# Designing an antibody Fv against an anti-sigma factor antagonist

The target is an anti-sigma factor antagonist from Geodermatophilaceae: MTAAPVPDLVSIDVTGSTATGVLLTVRGEVDSSTAPQLREVLDTAFADGVPTLTIDLDAVTFLDSAGLCVLASAHRRATEAGVALRVLASSRAVVRPLQITGLYDLLAVEQPSSGAGVGAA

The starting Fv, numbered sequentially along each chain: VH: EVQLVESGGGLVKPGGSLKLSCTASGFTFSSYEMSWVRQTPEKRLEWVAFISRNGDNTYYPDTVKGRFTISRDNAENTLYLQMSSLKSEDTAIYYCARIQYGYFFYWGLGTTLTVSS VL: DIQMTQSPSSLSASLGGRVTITCKASQDIFDEFAWYQHKPGKGPRLLIHYASTLQPGIPSRFSGSGSGRDYSFSISNLEPEDVATYYCLQVLLPRSFGAGTKLELK

Predicted starting complex, target first:
């Protein structure tokens, strides 16, 4: 077993381009201590004026009310800016809080593709 | 220093038209979404229009939709509100506001529109 | 559309005291919520956004809390400069303000 980097409670990888759209791949726990990092990345994406924005939450292991508030904010901002927002999630740790609060339907949450068909990092 | 200066208010008869202006300084105007918000004589605040940074997306509440048009000239650092088919209910102080994170972070001092016979 | 019910419509309180103003939304608004102060002859001033995040330069005696549909705003150690009308705002679309609360000192 090789040593892997020990990330903070959350890590966020940004891929793609500001001209065609960006993908945010979020890993770890999104709570009151980590939600500010996600807000900062989203702020940059909206300031850059990206045409599409995908938030991949499938590697998120915990999502609480602070994370839900960030996603609600992203929906509002994308709608007003004319940004096509996609939210990807399939784990119970993420899908259940989204369903309980009604955000699952509001965000039109999609299951990500698994396997080689998904664009590689 | 962020400054927003509204102008163009006045007295207009019902059914009339008027165009408000808001001149911005102290920041990069084209980097921010903008809005108009009004305060009625009853001291209620009402959002009336939203415009995206490049002007391509605009939104209005039903109370003014079809009568009001928000626009911007980023080269002149100016926000506009074209109002038509004015009603007595449109009487208010109109504020220009800069949006950050979806909130009205900075406001001007307002310009007054009175719609009266 | 989301209705905001702000209470009370007016308050009278003593210098150095504490007041609390509430807003209730007609549906969950996910902390997409702000408090504003408005004094005659000036534009409104943002005090708090995201329900509880205090703006830089606003004294810590101002605070906001709440979640879901129910939000509260408090001012402790009231000072003469706090005489104003206070408004809540929800920013889910379309945006709507509460009716306001006029604060006076006794």
């Amino acid at each position: 077993m090789t040593a892997a980097p020990v990330p903070d409670l959350v890590s966020i990888d940004v891929t793609g381009s500001t001209a065609t759209g960006v993908l945010l791949t979020v890993r770890g726990e999104v709570d009151s201590s980590t939600a500010p990092q996600l807000r900062e990345v989203l702020d940059t994406a909206f300031a850059d004026g990206v045409p599409t924005l995908t938030i991949d939450l499938d590697a998120v292991t915990f999502l609480d009310s602070a994370g839900l508030c960030v996603l609600a904010s992203a929906h509002r901002r994308a709608t007003e800016a004319g940004v096509a927002l996609r939210v990807l999630a399939s784990s119970r740790a993420v899908v259940r809080p989204l369903q309980i609060t009604g955000l699952y339907d509001l965000l039109a949450v999609e299951q990500p593709s698994s396997g080689a068909g998904v664009g590689a990092a | 220093e962020v400054q927003l200066v509204e102008s163009g208010g006045g007295l207009v008869k019902p059914g009339g038209s008027l165009k408000l202006s808001c001149t911005a300084s102290g920041f990069t105007f084209s980097s921010y979404e903008m809005s108009w918000v009004r305060q009625t004589p009853e001291k209620r605040l009402e959002w009336v229009a939203f415009i995206s940074r490049n002007g391509d997306n605009t939104y209005y509440p039903d109370t003014v939709k079809g009568r009001f048009t928000i626009s911007r000239d980023n080269a002149e650092n100016t926000l506009y509100l074209q109002m038509s088919s004015l009603k007595s209910e449109d009487t208010a102080i109109y504020y220009c506001a800069r949006i950050q994170y979806g909130y009205f972070f900075y406001w001007g001092l307002g310009t007054t529109l009175t719609v009266s016979s | 559309d989301i209705q905001m019910t702000q209470s009370p419509s007016s308050l009278s309180a003593s210098l150095g005291g504490r007041v609390t103003i509430t807003c209730k939304a007609s549906q969950d608004i996910f902390d997409e919520f702000a408090w504003y102060q408005h004094k005659p002859g000036k534009g409104p001033r943002l005090l708090i956004h995201y329900a509880s995040t205090l703006q830089p330069g606003i004294p810590s005696r101002f605070s906001g809390s709440g979640s879901g549909r129910d939000y509260s705003f408090s001012i402790s150690n009231l000072e003469p400069e706090d005489v104003a009308t206070y408004y809540c705002l929800q920013v889910l679309l379309p945006r709507s303000f509460g009716a306001g609360t006029k604060l006076e000192l006794k």

All structures and binding outcomes here are computed, not measured.

## The interface rim and the VL loops

What happens on mutating VH glutamine 100 to glutamate, VH tyrosine 103 to phenylalanine and VL isoleucine 29 to valine? Only VH Tyr103 reaches the target, grazing Arg76.

Prediction: Computed binding goes up, and this becomes the parent sequence. No new side chain makes steady contact, so the contacts leave the gain unexplained.

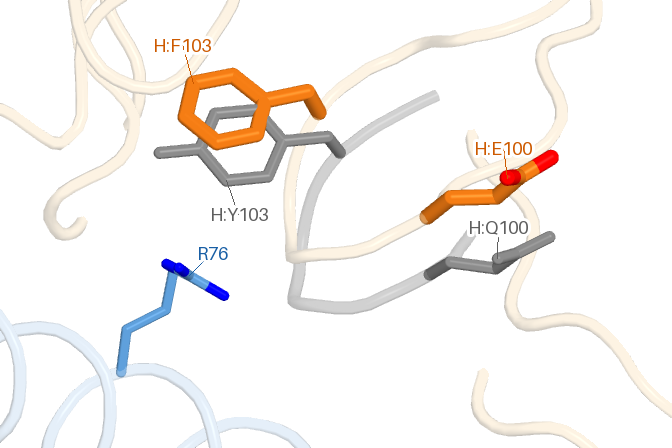
VH tyrosine 103 to phenylalanine and glutamine 100 to glutamate near target Arg76, with old side chains gray, new ones orange and target residues blue. Here and below, any dashes link polar atoms that lie close in one sampled model; a bond that most other predictions lack is treated as absent in the text.

What about VL phenylalanine 30 to lysine, tyrosine 50 to tryptophan and valine 91 to aspartate? Phe30 lies against target Leu68, Cys69, Ala72, Thr101 and Leu103. Tyr50 hydrogen-bonds to target Arg39, while Val91 rests on target Arg76 and bonds to it through the backbone.

Prediction: The step is very damaging, leaving no reliable pose. Lysine's charge probably suits that largely nonpolar patch poorly.

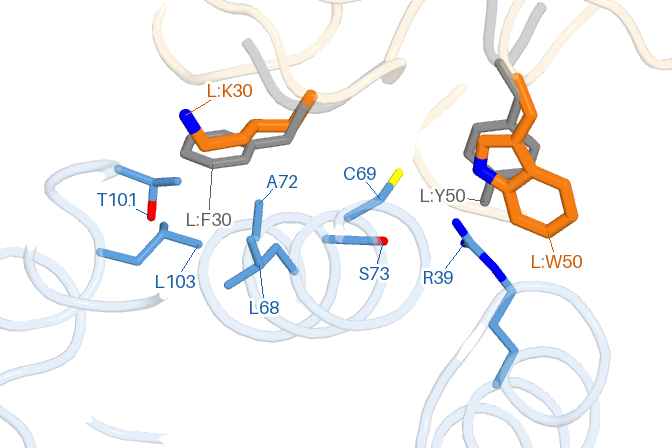
VL phenylalanine 30 to lysine and tyrosine 50 to tryptophan, with target Arg39, Cys69 and Leu103.

How do VH asparagine 57 to isoleucine, VL phenylalanine 30 to tyrosine and VL valine 91 to threonine fare? Asn57 hydrogen-bonds to the target's Ala81 backbone; the others contact the nonpolar patch and Arg76.

Prediction: Computed binding goes down. VH Ile57 meets target Glu80 and Ala81, and VL Tyr30 bonds to the target's Thr101 backbone, but VL Thr91 only brushes Arg76. The hydrogen bonds lost at positions 57 and 91 may outweigh these additions.

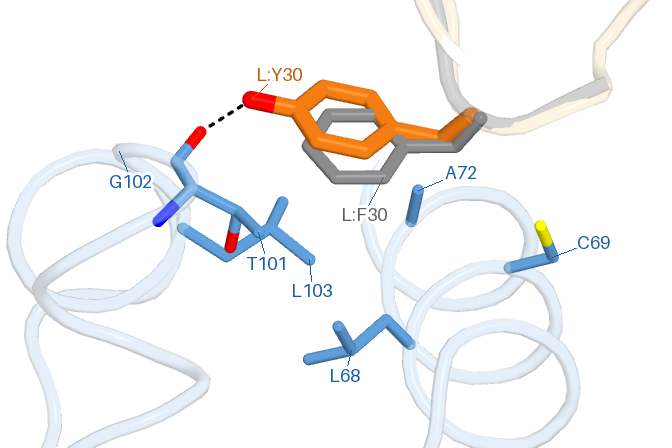
VL phenylalanine 30 to tyrosine, with target Cys69, Thr101 and Leu103.

Suppose VL phenylalanine 30 to tyrosine, on the patch, accompanies VH isoleucine 99 to valine and VL proline 94 to threonine, neither in steady contact?

Prediction: This is damaging. VL Tyr30 keeps target Cys69 and Ala72 but loses Leu68, Thr101 and Leu103, suggesting its hydroxyl fits awkwardly.

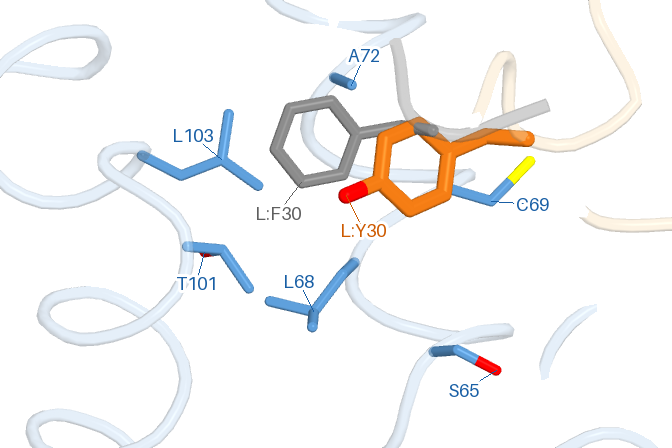
VL phenylalanine 30 to tyrosine, with target Leu68, Cys69 and Ala72.

What follows from VL valine 29 to isoleucine, aspartate 31 to asparagine and valine 91 to aspartate? Val29 has no steady contact, Asp31 leans on target Cys69, and Val91 holds target Arg76.

Prediction: Computed binding drops. VL Asp91 adds a salt bridge to Arg76, but VL Asn31 scarcely reaches Cys69. The bridge may not repay the cost of burying a carboxylate.

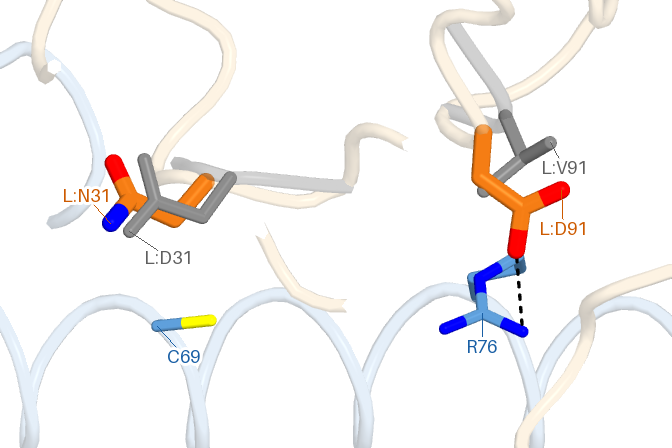
VL valine 91 to aspartate and aspartate 31 to asparagine, with target Arg76 and Cys69.

## Around target Arg76 and Glu80

What do VH glycine 102 to arginine and VL arginine 95 to tryptophan do? Gly102 skims target Arg76; Arg95 sits near it and forms a salt bridge with target Glu80.

Prediction: Computed binding falls sharply, with no dependable pose. Tryptophan cannot form that bridge, and arginine may be too bulky for glycine's place.

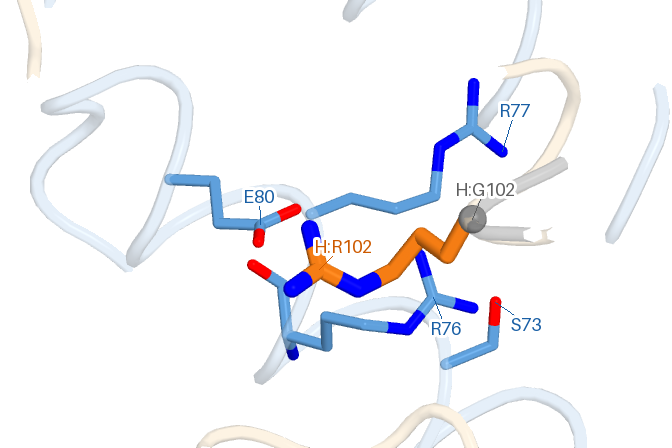
VH glycine 102 to arginine, overlaid on the parent pose near target Arg76 and Arg77.

And VH glycine 102 to arginine with VH tyrosine 101 to tryptophan and VL tyrosine 50 to tryptophan? Beside Gly102, the Tyr101 backbone bonds to target Arg76, while Tyr50 bonds to target Arg39.

Prediction: The combination is severely damaging, and its placement is uncertain. All three residues grow, so crowding is plausible.

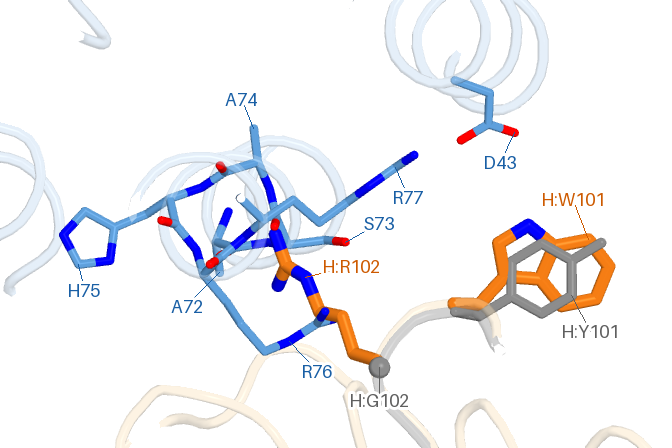
VH tyrosine 101 to tryptophan and glycine 102 to arginine, overlaid on the parent pose near target Asp43 and Arg76.

How about VL phenylalanine 30 to asparagine and arginine 95 to asparagine? These contact the target's nonpolar patch and Glu80, respectively.

Prediction: Computed binding plunges, and no convincing complex emerges. Asparagine offers neither a broad nonpolar face nor a positive charge, which probably weakens both sites.

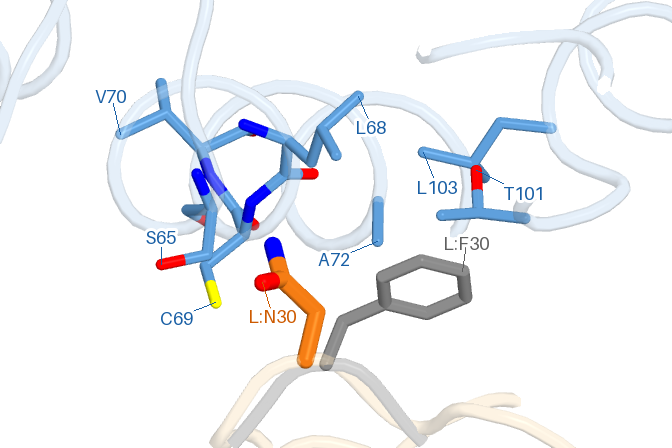
VL phenylalanine 30 to asparagine, overlaid on the parent pose near target Cys69 and Leu103.

What comes of VH phenylalanine 50 to arginine and VL glutamate 32 to histidine? Phe50 rests against target Glu80. Glu32 touches target Ser73 and pairs with Arg76.

Prediction: This is highly damaging, with no trustworthy pose. Arginine might seem a match for Glu80, but histidine removes a countercharge for Arg76, a possible cause.

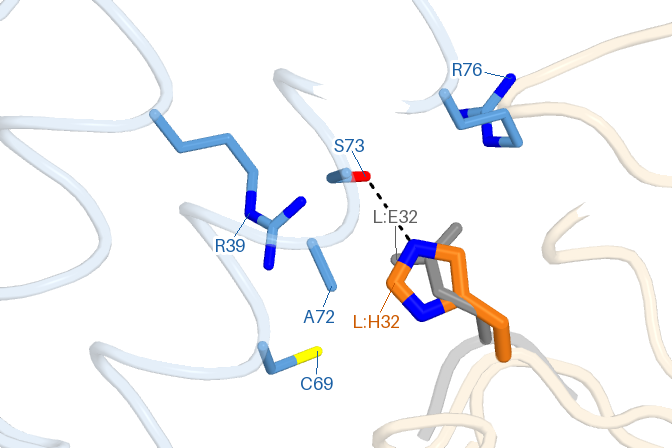
VL glutamate 32 to histidine, with target Ser73 and Arg76.

What if VH asparagine 57 to isoleucine joins VL valine 91 to aspartate? The old residues bond to the target's Ala81 backbone and Arg76, respectively.

Prediction: Computed binding goes far down. VL Asp91 again forms its salt bridge, while VH Ile57 only grazes target Thr79, Glu80 and Gly82. The lost Ala81 bond and a partly buried charge could both contribute.

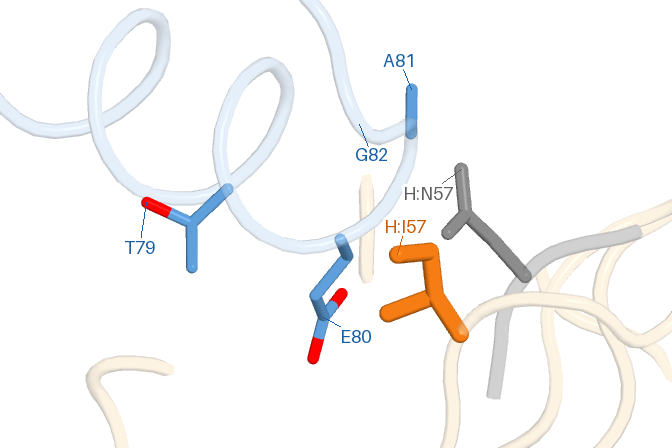
VH asparagine 57 to isoleucine, with target Thr79, Glu80, Ala81 and Gly82.

## Target Arg39 and the neighboring helix

How does the Fv respond to VL tyrosine 50 to glutamate and arginine 95 to tryptophan? Tyr50 lies against and bonds to target Arg39; Arg95 pairs with target Glu80.

Prediction: The pair is very damaging, and the pose is unresolved. Any attraction between glutamate and Arg39 apparently cannot offset removing the ring and the Glu80 bridge.

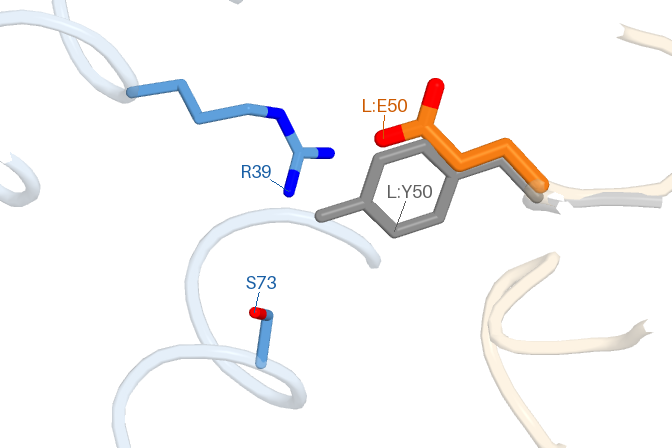
VL tyrosine 50 to glutamate, overlaid on the parent pose near target Arg39 and Ser73.

What about VH glycine 102 to aspartate, VL phenylalanine 30 to alanine and VL tyrosine 50 to arginine? They border target Arg76, the nonpolar patch and Arg39, respectively.

Prediction: Computed binding declines steeply, without a credible pose. Alanine probably leaves the patch uncovered, and arginine would face a like charge.

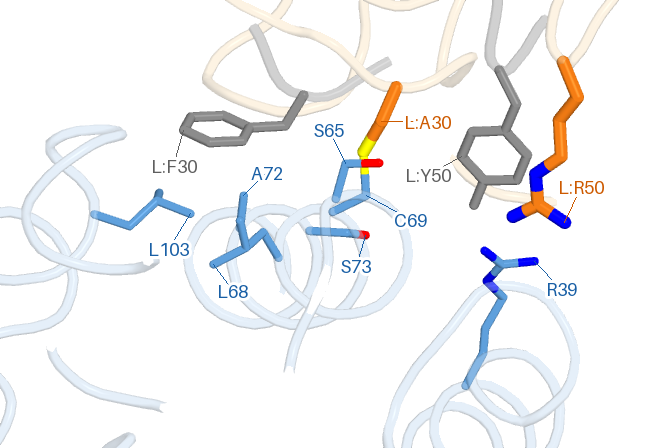
VL phenylalanine 30 to alanine and tyrosine 50 to arginine, with target Leu103, Cys69 and Arg39.

What results from VL valine 91 to leucine, leucine 92 to tyrosine and arginine 95 to tryptophan? Val91 holds target Arg76, Leu92 brushes target Ala72, and Arg95 pairs with target Glu80.

Prediction: The step is badly damaging, giving no reliable arrangement. Added bulk and the missing salt bridge are both candidate causes.

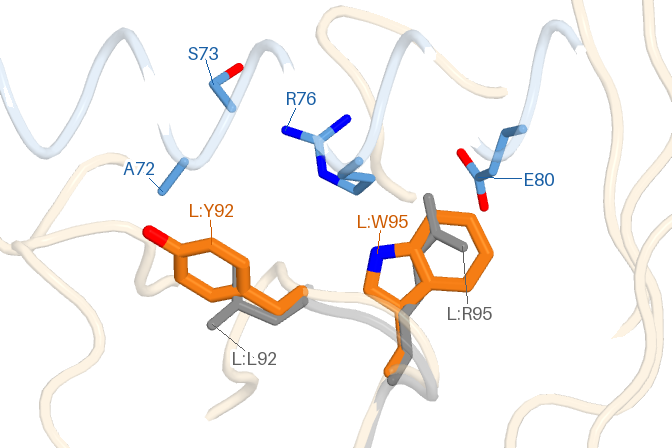
VL leucine 92 to tyrosine and arginine 95 to tryptophan, overlaid on the parent pose near target Ala72, Arg76 and Glu80.

How do VH phenylalanine 50 to methionine, VH tyrosine 101 to glutamine and VL tyrosine 50 to arginine compare? The old residues contact target Glu80, Arg76 and Arg39, respectively.

Prediction: Computed binding goes down. VH Met50 still touches Glu80, and VH Gln101 keeps the backbone bond. VL Arg50 lies against Arg39 without a hydrogen bond, so repulsion may contribute.

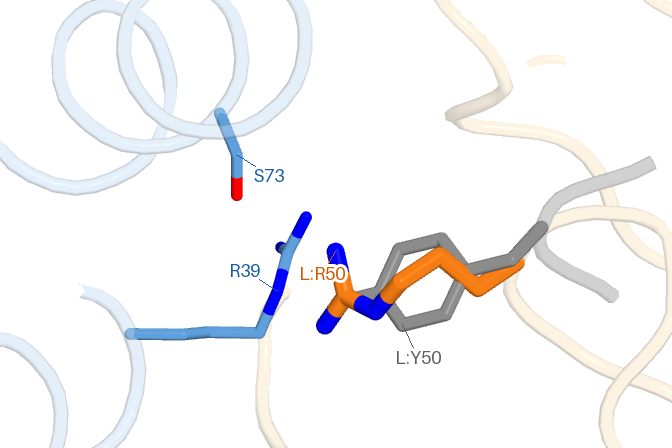
VL tyrosine 50 to arginine, with target Arg39 and Ser73.

## The first and third VL loops

What happens with VL aspartate 31 to lysine, valine 91 to glutamine and leucine 92 to valine? These touch target Cys69, Arg76 and, lightly, Ala72.

Prediction: They are strongly damaging together, and the pose is in doubt. Longer side chains at 31 and 91 may not fit against the helix.

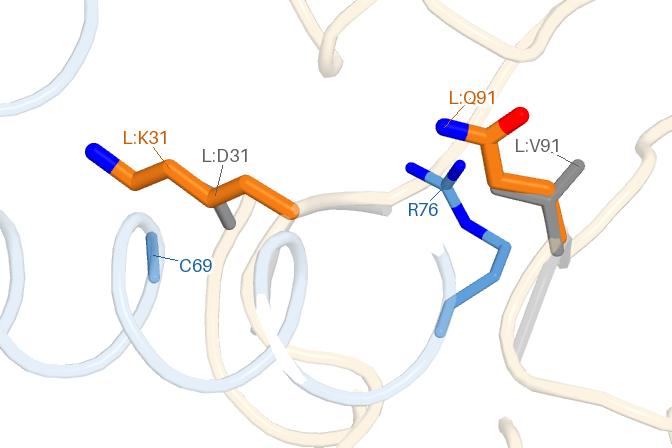
VL valine 91 to glutamine and aspartate 31 to lysine, overlaid on the parent pose near target Arg76 and Cys69.

And VL leucine 93 to tyrosine with proline 94 to glycine? Leu93 lies against target Arg76, Thr79 and Glu80; Pro94 makes no steady contact.

Prediction: The pair is advantageous and becomes the parent sequence. VL Tyr93 merely skims target Leu106, but VL Leu92 now settles against target Ala72. Glycine may let the loop relax, though neither mutation is tested alone.

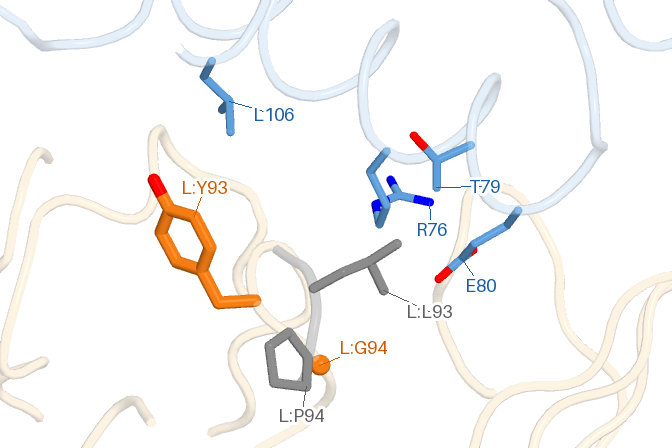
VL leucine 93 to tyrosine and proline 94 to glycine, with target Arg76, Thr79, Glu80 and Leu106.

What do VH tyrosine 101 to tryptophan, VH glycine 102 to lysine and VL phenylalanine 30 to tyrosine do here? Tyr101 contacts target Asp43 and Arg76, Gly102 skims Arg76, and Phe30 covers the patch.

Prediction: Computed binding goes down greatly, with no settled pose. As with other replacements of VH Gly102, there may be no room for a side chain.

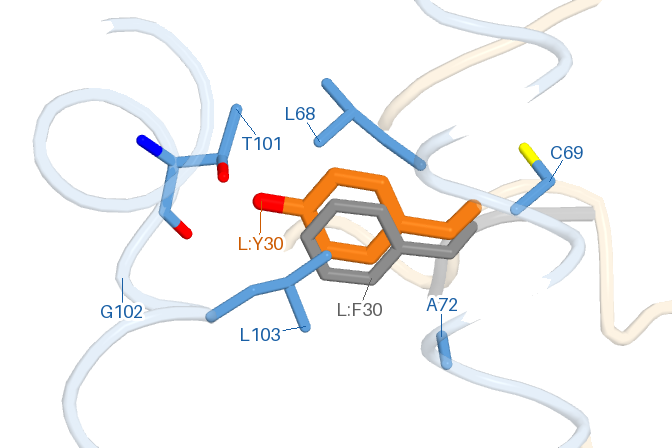
VL phenylalanine 30 to tyrosine, overlaid on the parent pose near target Cys69, Thr101 and Leu103.

## What the target wants

The best design carries VH Glu100 and Phe103 with VL Val29, Tyr93 and Gly94. It has a confidently modelled interface and far better predicted binding than the start: VH: EVQLVESGGGLVKPGGSLKLSCTASGFTFSSYEMSWVRQTPEKRLEWVAFISRNGDNTYYPDTVKGRFTISRDNAENTLYLQMSSLKSEDTAIYYCARIEYGFFFYWGLGTTLTVSS VL: DIQMTQSPSSLSASLGGRVTITCKASQDVFDEFAWYQHKPGKGPRLLIHYASTLQPGIPSRFSGSGSGRDYSFSISNLEPEDVATYYCLQVLYGRSFGAGTKLELK

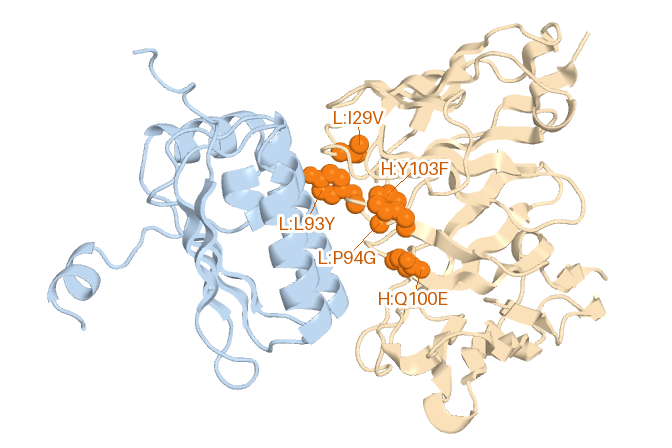
The final complex, with the target pale blue, the binder pale orange and side chains that differ from the start as orange spheres.

Because mutations came in groups, individual preferences are inferences. The predictions favor nonpolar VL Phe30 on target Cys69, Ala72, Thr101 and Leu103, with VL Asp31 and Leu92 alongside. Around target Arg76 they favor acidic VL Glu32, compact VL Val91, the VH Tyr101 backbone and tiny VH Gly102. Target Glu80 suits positive VL Arg95 and aromatic VH Phe50 and Tyr59. Hydrogen bonds from VL Tyr50 to target Arg39 and Ser73, and from VH Arg53 to the target's Phe46 backbone, complete the interface.

The predictions disfavor polar or small residues at VL 30, charges at VL 50, VL 91 or VH 102, and removing either salt bridge. They favor keeping these core contacts while adjusting the loop residues beside them.